User: A proline sits among isoleucines and a valine in a loop of my target, proteinase inhibitor I13 from flowering plants. How does this antibody Fv meet it?

Target: MADQCEGKDSWPELLGAQGTVAKETIESENSLVKAEIVLEGTIVPINIRRQCDRVRVWVDTDGIVTRVPTIG

Starting design: VH: QVQLVQSGAEVKKPGSSVKVSCKASGGTFSNSMNHWVRQAPGQGLEYLGYIVPRFDTINYNEKFKGRVTITADKSTSTAYMELSSLRSEDTAVYYCARYEISKREPGPSYWGQGTMVTVSS VL: DVVMTQSPLSLPVTLGQPASISCRSSQSLVDDDGDTQLYWFQQRPGQSPRRLIYKVSNLDSGVPDRFSGSGSGTDFTLKISRVEAEDVGVYYCMQITYMPFTFGQGTKLEIK

Folding the sequences together gives this model.
């Protein structure tokens, strides 16, 4: 069964933004998710089921968003 | 050298909540993975979840999602695990641990002394 | 969930002899970066667990070199070349490629 997540699920416009600003924007635009900031280089385990309530916000050491934030 | 000191043993009734603390001294708290594991009497180990305090990066074992809350207070270098809606099968020693899963060479693992939580009517 | 199966569950060993513990996963533990995220833990009687080995074969700092790990994919082995009295305890393999992280059932090592 394909994962079905409600609401906006991708934020290409947040590339290069401050991570904290990105988190606030994401959570305001989709109230069903929590944004989690993750430092580049961190190994994150693979969740067996897609997490529809989470957006990972990957940042560099300066806190700048380095990947398009997406639900999962 | 890192030391992890956990809060003391607790006896709880079914349906209540428990919050276990894990205070770290030494080392870097903010960028470290802080894990929670439990062990029922005479049983093996069961994973609950982790937090990386710098950005509140949290990942839960789905089995406990909705009952477990993992938090951190960077100002006191203390991680917390709260388990709600307690049942008798939640009786266990709860451990905090610090070890890395990064591509960088991880440091040694450190474990708290464990906190016995007994759930009985 | 990834099931981790250890054998044997009880391992009596004569002091000074080798010991070998097997761990099998229900699916490959190779992650997206090509690393195999299989750890081994030791829990001595009355103590907290400690990690012995990370990523299959890498010894943690302070772990004696009589411990070694090997394996790939789904089959892994922890070996102790010469068992000492301090090695008594329960040994767990743990996979951390997939959340939730899962442990084997444990292998209780005893001196006979």
């Amino acid at each position: 069964m394909a994962d079905q997540c409600e609401g906006k699920d991708s934020w290409p416009e947040l590339l290069g933004a401050q991570g904290t600003v990105a988190k606030e924007t994401i959570e305001s635009e989709n109230s069903l998710v929590k944004a989690e900031i993750v430092l580049e280089g961190t190994i994150v385990p693979i969740n067996i089921r897609r997490q529809c309530d989470r957006v990972r916000v990957w940042v560099d050491t300066d806190g700048i968003v380095t990947r398009v934030p997406t639900i999962g | 050298q890192v030391q992890l000191v956990q809060s003391g043993a607790e006896v709880k009734k079914p349906g209540s909540s428990v919050k276990v603390s894990c205070k770290a001294s030494g080392g870097t708290f903010s960028n470290s993975m802080n894990h929670w594991v439990r062990q029922a009497p005479g049983q093996g180990l069961e994973y609950l979840g982790y937090i990386v305090p710098r950005f509140d990066t949290i990942n839960y074992n789905e089995k406990f999602k909705g009952r477990v809350t993992i938090t951190a207070d960077k100002s006191t270098s203390t991680a917390y695990m709260e388990l709600s809606s307690l049942r008798s099968e939640d009786t266990a020693v709860y451990y905090c641990a610090r070890y890395e899963i990064s591509k960088r060479e991880p440091g040694p693992s450190y474990w708290g002394q464990g906190t016995m939580v007994t759930v009985s009517s | 969930d990834v099931v981790m199966t250890q054998s044997p569950l009880s391992l009596p060993v004569t002091l000074g002899q080798p010991a070998s513990i097997s761990c099998r996963s229900s699916q490959s533990l190779v992650d997206d970066d090509g690393d195999t995220q299989l750890y081994w833990f030791q829990q001595r009687p009355g103590q907290s667990p400690r990690r012995l080995i990370y990523k299959v074969s890498n010894l943690d700092s302070g772990v004696p070199d009589r411990f070694s790990g090997s394996g790939s994919g789904t089959d892994f082995t922890l070996k102790i070349s010469r068992v000492e009295a301090e090695d008594v305890g329960v040994y767990y393999c743990m996979q951390i490629t997939y959340m939730p992280f899962t442990f084997g059932q444990g292998t209780k090592l005893e001196i006979k």

Advisor: With each chain numbered sequentially, that is target Pro45, and light-chain Met99 and Phe101 rest against it. Light-chain Thr97 and Met99 form backbone hydrogen bonds with target Ile46, while heavy-chain Phe55 and Thr57 meet the strand carrying target Ile37. All structures and binding effects here come from computation, not experiment. Each trial is compared with the parent, the best design so far.

User: What does light-chain Tyr98 to Glu do?

Advisor: This CDR-L3 tyrosine lies against target Ile46. The variant scores below the parent and cannot be placed reliably. A carboxylate is probably a poor replacement for a ring covering a hydrophobic side chain.

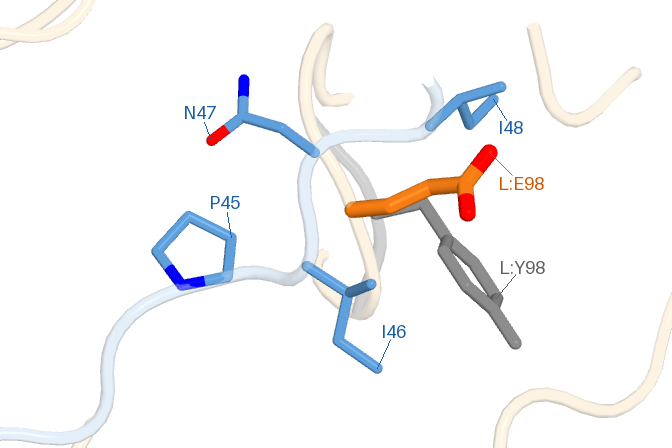
Light-chain Tyr98 to Glu, overlaid on the parent's pose near target Ile46, with the old side chain gray, the new one orange and target residues blue. Throughout, dashed lines are the polar contacts of just the one model drawn; the text counts only contacts that most of the models share.

User: And heavy-chain Tyr50 to Ile?

Advisor: Tyr50, in CDR-H2, only grazes target Pro45. The variant is predicted to bind worse, with no dependable pose. So faint a contact does not explain the loss, though the ring may help shape the site.

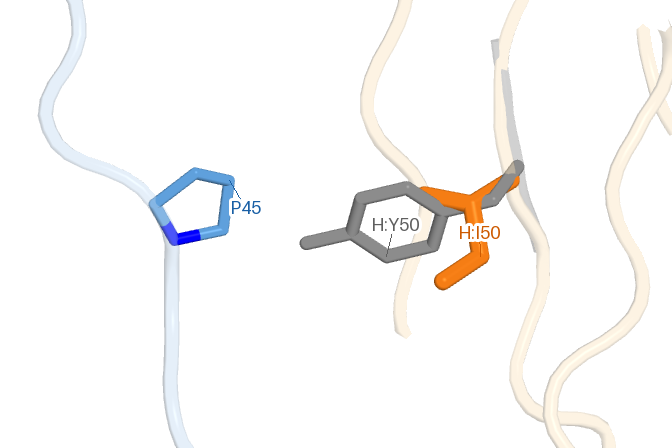
Heavy-chain Tyr50 to Ile, overlaid on the parent's pose beside target Pro45.

User: What about light-chain Phe101 to Arg?

Advisor: This CDR-L3 ring leans on target Pro45. The substitution scores level with the parent and is not kept. Arginine hydrogen-bonds to the backbone of target Ile43, perhaps offsetting the lost packing.

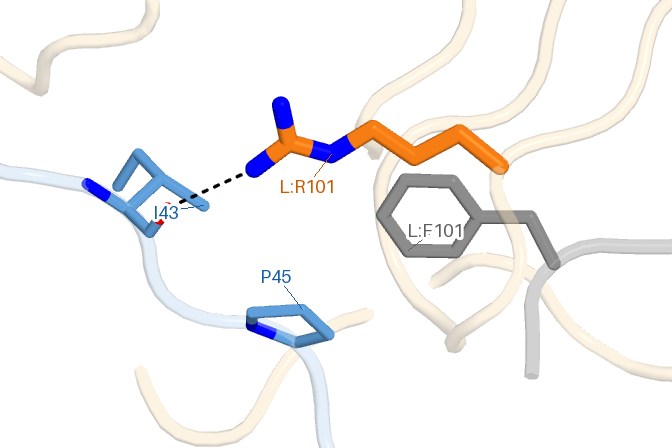
Light-chain Phe101 to Arg, with target Ile43 and Pro45.

User: Heavy-chain Met33 to Gln?

Advisor: Met33, in CDR-H1, has no lasting contact with the target. The modelled interface improves greatly, and this variant becomes the parent. Glutamine packs against target Ile43 and hydrogen-bonds to its backbone. Heavy-chain Tyr99 also settles against target Gly41 and Ile43, bonding to the glycine's backbone. The amide likely gives the loop's exposed backbone a polar partner that methionine cannot supply.

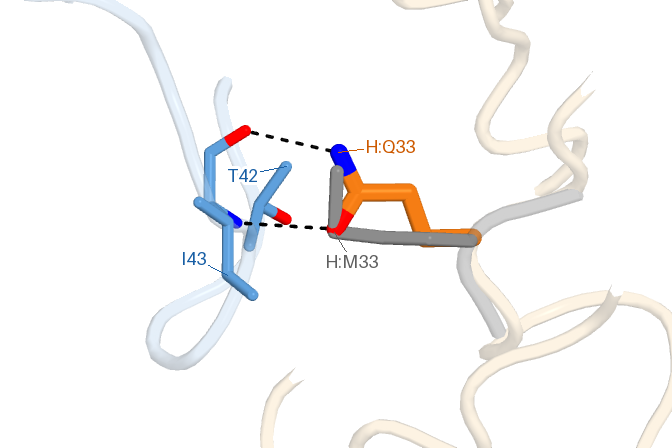
Heavy-chain Met33 to Gln near target Thr42 and Ile43, with the old binder overlaid on the new pose.

User: What if heavy-chain Gln33 goes to Ile?

Advisor: Glutamine holds target Ile43 through both packing and hydrogen bonding. Isoleucine scores far below it and yields no trustworthy pose. Hydrophobic bulk apparently cannot stand in for the amide.

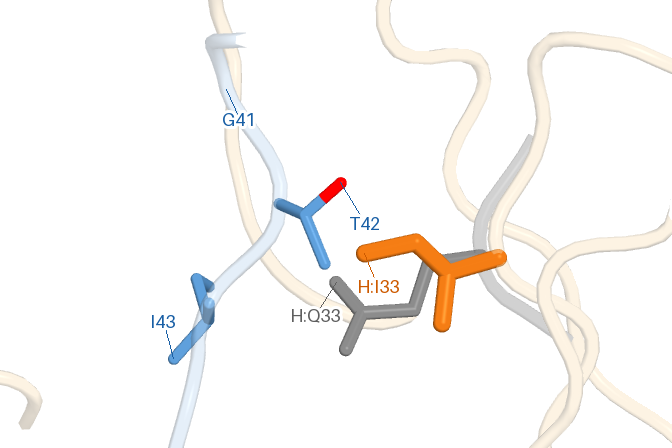
Heavy-chain Gln33 to Ile, with target Gly41, Thr42 and Ile43.

User: How does heavy-chain Arg54 to Tyr fare?

Advisor: This CDR-H2 arginine hydrogen-bonds to the backbone of target Thr61. The modelled interaction gets weaker. Tyrosine keeps that bond and adds packing against target Leu39, so the contacts leave the decline unexplained. Losing a positive charge near target Asp62 is one possibility.

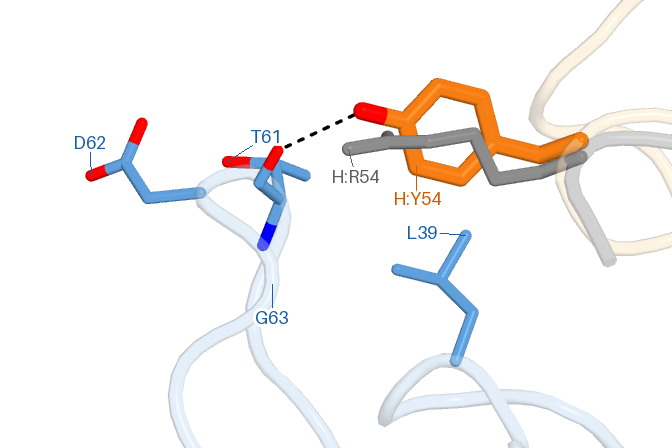
Heavy-chain Arg54 to Tyr, with target Leu39, Thr61 and Asp62.

User: And heavy-chain Ile101 to Val?

Advisor: Ile101, in CDR-H3, spans target Leu39, Gly41 and Thr42. The variant is expected to be a weaker binder. Valine still meets Leu39 and Gly41 but falls short of Thr42, suggesting that isoleucine's extra carbon fills useful space.

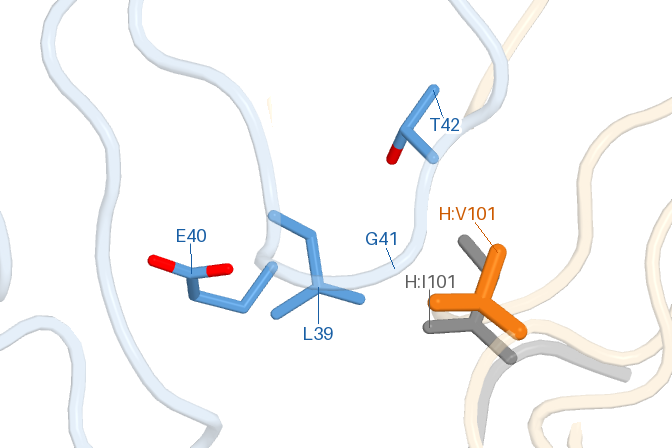
Heavy-chain Ile101 to Val, with target Leu39, Gly41 and Thr42.

User: What happens with heavy-chain Phe55 to Val?

Advisor: This CDR-H2 ring bridges the target's strand residues Ile37 and Val59. The modelled interface deteriorates. Valine reaches only Ile37, and heavy-chain Tyr99 stops packing against target Gly41. Covering this hydrophobic patch seems to take a larger side chain.

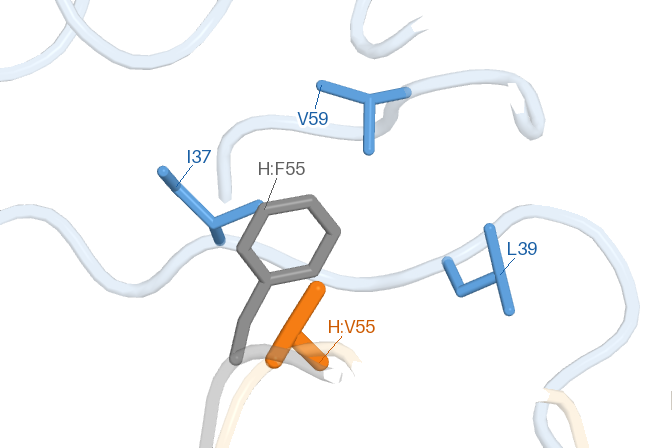
Heavy-chain Phe55 to Val, with target Ile37, Leu39 and Val59.

User: Heavy-chain Ile58 to Leu?

Advisor: Ile58, also in CDR-H2, just brushes target Glu36. Predicted binding is about the same, and the parent stays. Leucine is equally peripheral, which may be why the change in branching matters little.

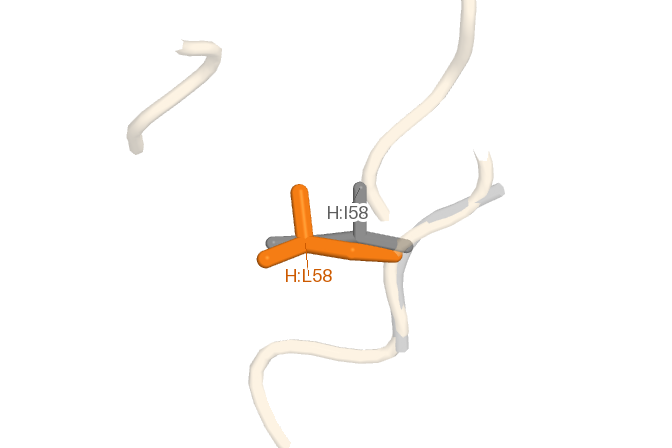
Heavy-chain Ile58 to Leu, with no target residue near enough to draw.

User: And light-chain Ile96 to Leu?

Advisor: Ile96, in CDR-L3, sits against target Ile43. The variant is predicted to bind better and becomes the parent, with heavy-chain Gln33 retained. Leucine keeps the contact, and light-chain Tyr39 now joins it on Ile43, although heavy-chain Tyr99 lets go of target Gly41. Moving the branch point may let the light chain fit more closely around Ile43.

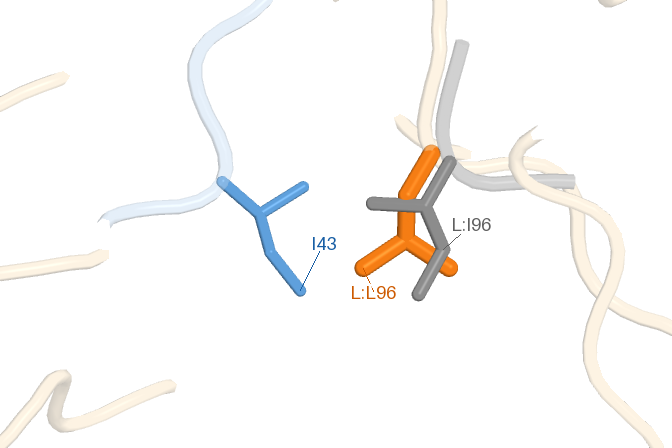
Light-chain Ile96 to Leu, beside target Ile43.

User: What does heavy-chain Gln33 to Val do?

Advisor: In this parent, glutamine touches target Thr42 and Ile43 and bonds to the latter's backbone. The modelled interaction gets much weaker. Valine retains only Thr42, while heavy-chain Pro106 comes against Ile43. The likely cause is that valine has neither glutamine's reach nor its polar tip.

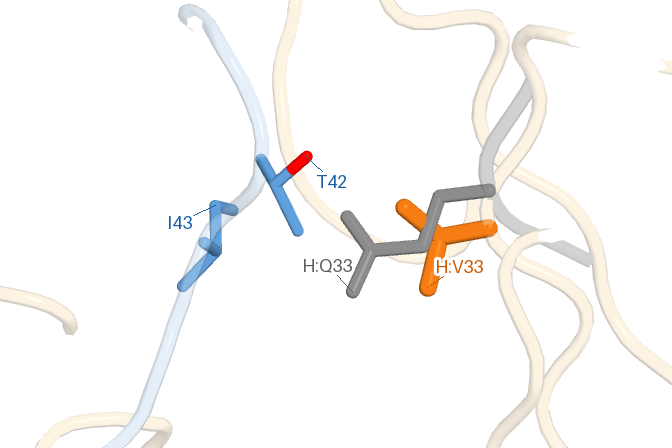
Heavy-chain Gln33 to Val, with target Thr42 and Ile43.

User: And heavy-chain Gln33 to Ser?

Advisor: The same contacts with target Thr42 and Ile43 are at stake. Serine scores below the parent, though less severely than valine, and makes no persistent contact. Heavy-chain Thr57 loses target Glu36 and Ile37, and light-chain Tyr39 leaves Ile43. Heavy-chain Tyr50 gains a hydrogen bond to the Ile43 backbone, which may partly make up for serine being too short.

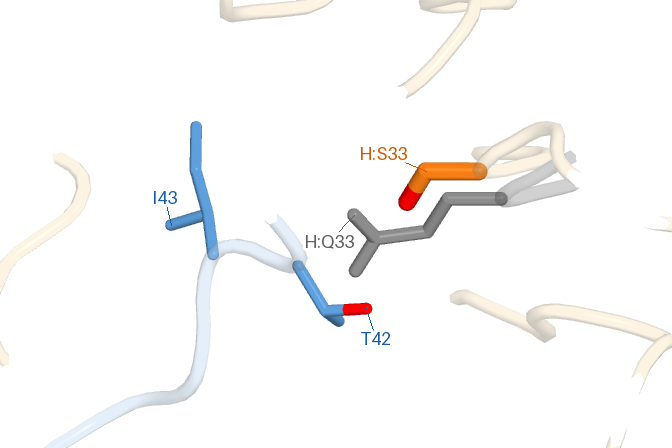
Heavy-chain Gln33 to Ser, with target Thr42 and Ile43.

User: How about light-chain Asp31 to Trp?

Advisor: This CDR-L1 aspartate skims target Ile46. The variant scores on a par with the parent and is not carried forward. Tryptophan covers target Ile46 and Ile48, but light-chain Asp32 and Tyr39 lose their packing, and light-chain Asp33 loses its salt bridge to target Arg67. The gains and losses appear to cancel.

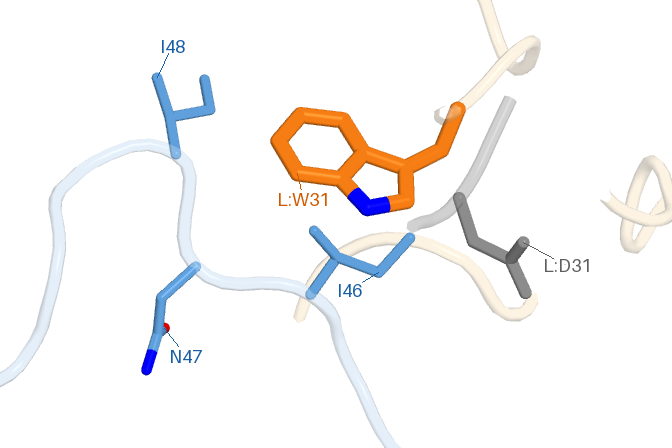
Light-chain Asp31 to Trp, with target Ile46, Asn47 and Ile48.

User: Light-chain Tyr39 to Phe?

Advisor: Tyr39, in CDR-L1, rests on target Ile43. The modelled interaction is essentially unchanged, so tyrosine stays. Phenylalanine makes the same contact, implying that the hydroxyl adds little.

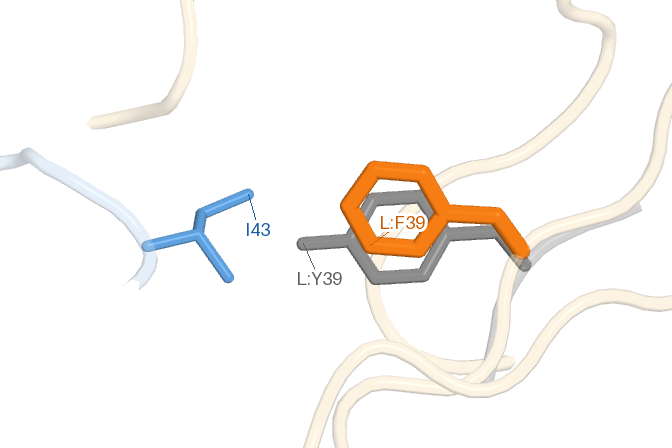
Light-chain Tyr39 to Phe, beside target Ile43.

User: What about heavy-chain Tyr50 to Val?

Advisor: In the current parent, this ring lies against target Pro45. The variant is expected to be a far weaker binder, and its placement is uncertain. Aromatic rings stack well on proline, and valine, like isoleucine earlier, probably cannot offer that broad face.

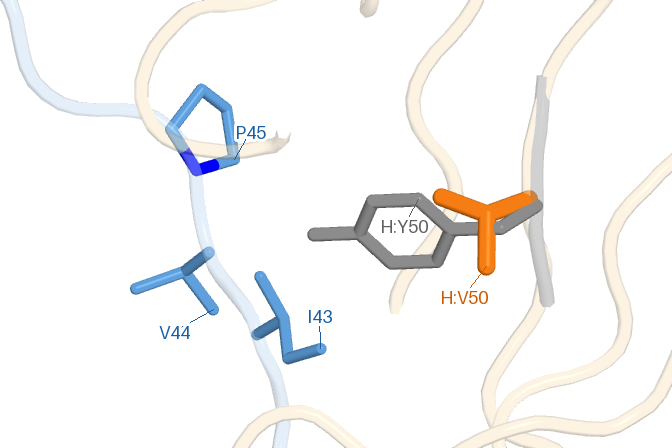
Heavy-chain Tyr50 to Val, overlaid on the parent's pose near target Ile43, Val44 and Pro45.

User: And heavy-chain Thr57 to Arg?

Advisor: This CDR-H2 threonine touches target Glu36 and hydrogen-bonds to the backbone of target Ile37. The modelled interface deteriorates. Arginine forms a salt bridge with Glu36 and meets target Val38, but gives up the backbone bond and approaches target Arg56. Heavy-chain Tyr99 regains target Gly41, while light-chain Asp32 and Tyr39 lose their packing. Charge repulsion and the lost contacts plausibly outweigh the gains.

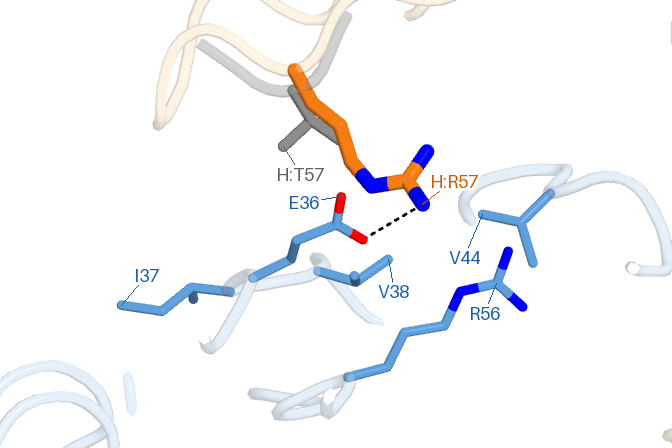
Heavy-chain Thr57 to Arg, with target Glu36, Ile37, Val38 and Arg56.

User: What does heavy-chain Glu105 to Lys do?

Advisor: Glu105, in CDR-H3, has no stable partner on the target. The variant is predicted to bind about as well, and the parent stands. Lysine finds no partner either. Heavy-chain Tyr99 picks up target Gly41, and heavy-chain Pro106 meets target Ile43 as light-chain Tyr39 leaves it. The charge here seems to matter little.

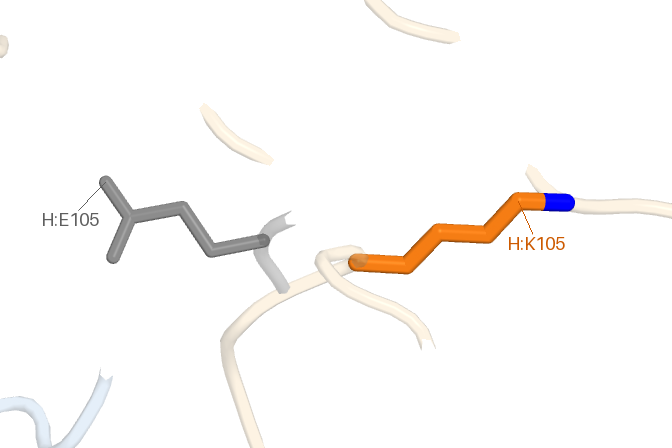
Heavy-chain Glu105 to Lys, with the old binder overlaid on the new pose and no target residue near enough to draw.

User: Which design comes out best overall?

Advisor: The one combining heavy-chain Met33 to Gln with light-chain Ile96 to Leu. It scores far above the start, and its interface is predicted with moderate confidence.

Final design: VH: QVQLVQSGAEVKKPGSSVKVSCKASGGTFSNSQNHWVRQAPGQGLEYLGYIVPRFDTINYNEKFKGRVTITADKSTSTAYMELSSLRSEDTAVYYCARYEISKREPGPSYWGQGTMVTVSS VL: DVVMTQSPLSLPVTLGQPASISCRSSQSLVDDDGDTQLYWFQQRPGQSPRRLIYKVSNLDSGVPDRFSGSGSGTDFTLKISRVEAEDVGVYYCMQLTYMPFTFGQGTKLEIK

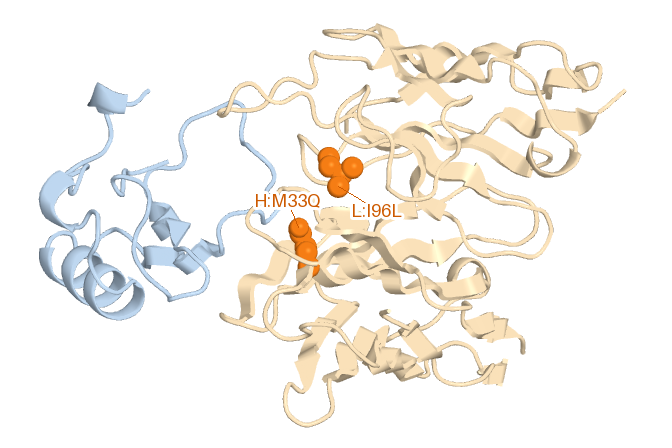
The final complex, with the target pale blue, the binder pale orange, and heavy-chain Gln33 and light-chain Leu96 as orange spheres.

User: So what does this target want from a binder?

Advisor: The predictions favor hydrophobic cover for its loop and neighbouring strands, together with hydrogen bonds to its backbone. Target Ile43 takes both: glutamine at heavy-chain 33 reaches its backbone, while leucine at light-chain 96 and an aromatic ring at light-chain 39 pack around it. Tyrosine is favored at heavy-chain 50 for target Pro45 and at light-chain 98 for target Ile46. Heavy-chain Phe55 and Ile101 supply the bulk to span their patches, and heavy-chain Arg54 and Thr57 bond to the backbone at target Thr61 and Ile37.

The predictions disfavor short or nonpolar residues at heavy-chain 33, smaller side chains at heavy-chain 50, 55 and 101, tyrosine at heavy-chain 54, glutamate at light-chain 98, and arginine at heavy-chain 57, close to the target's own Arg56.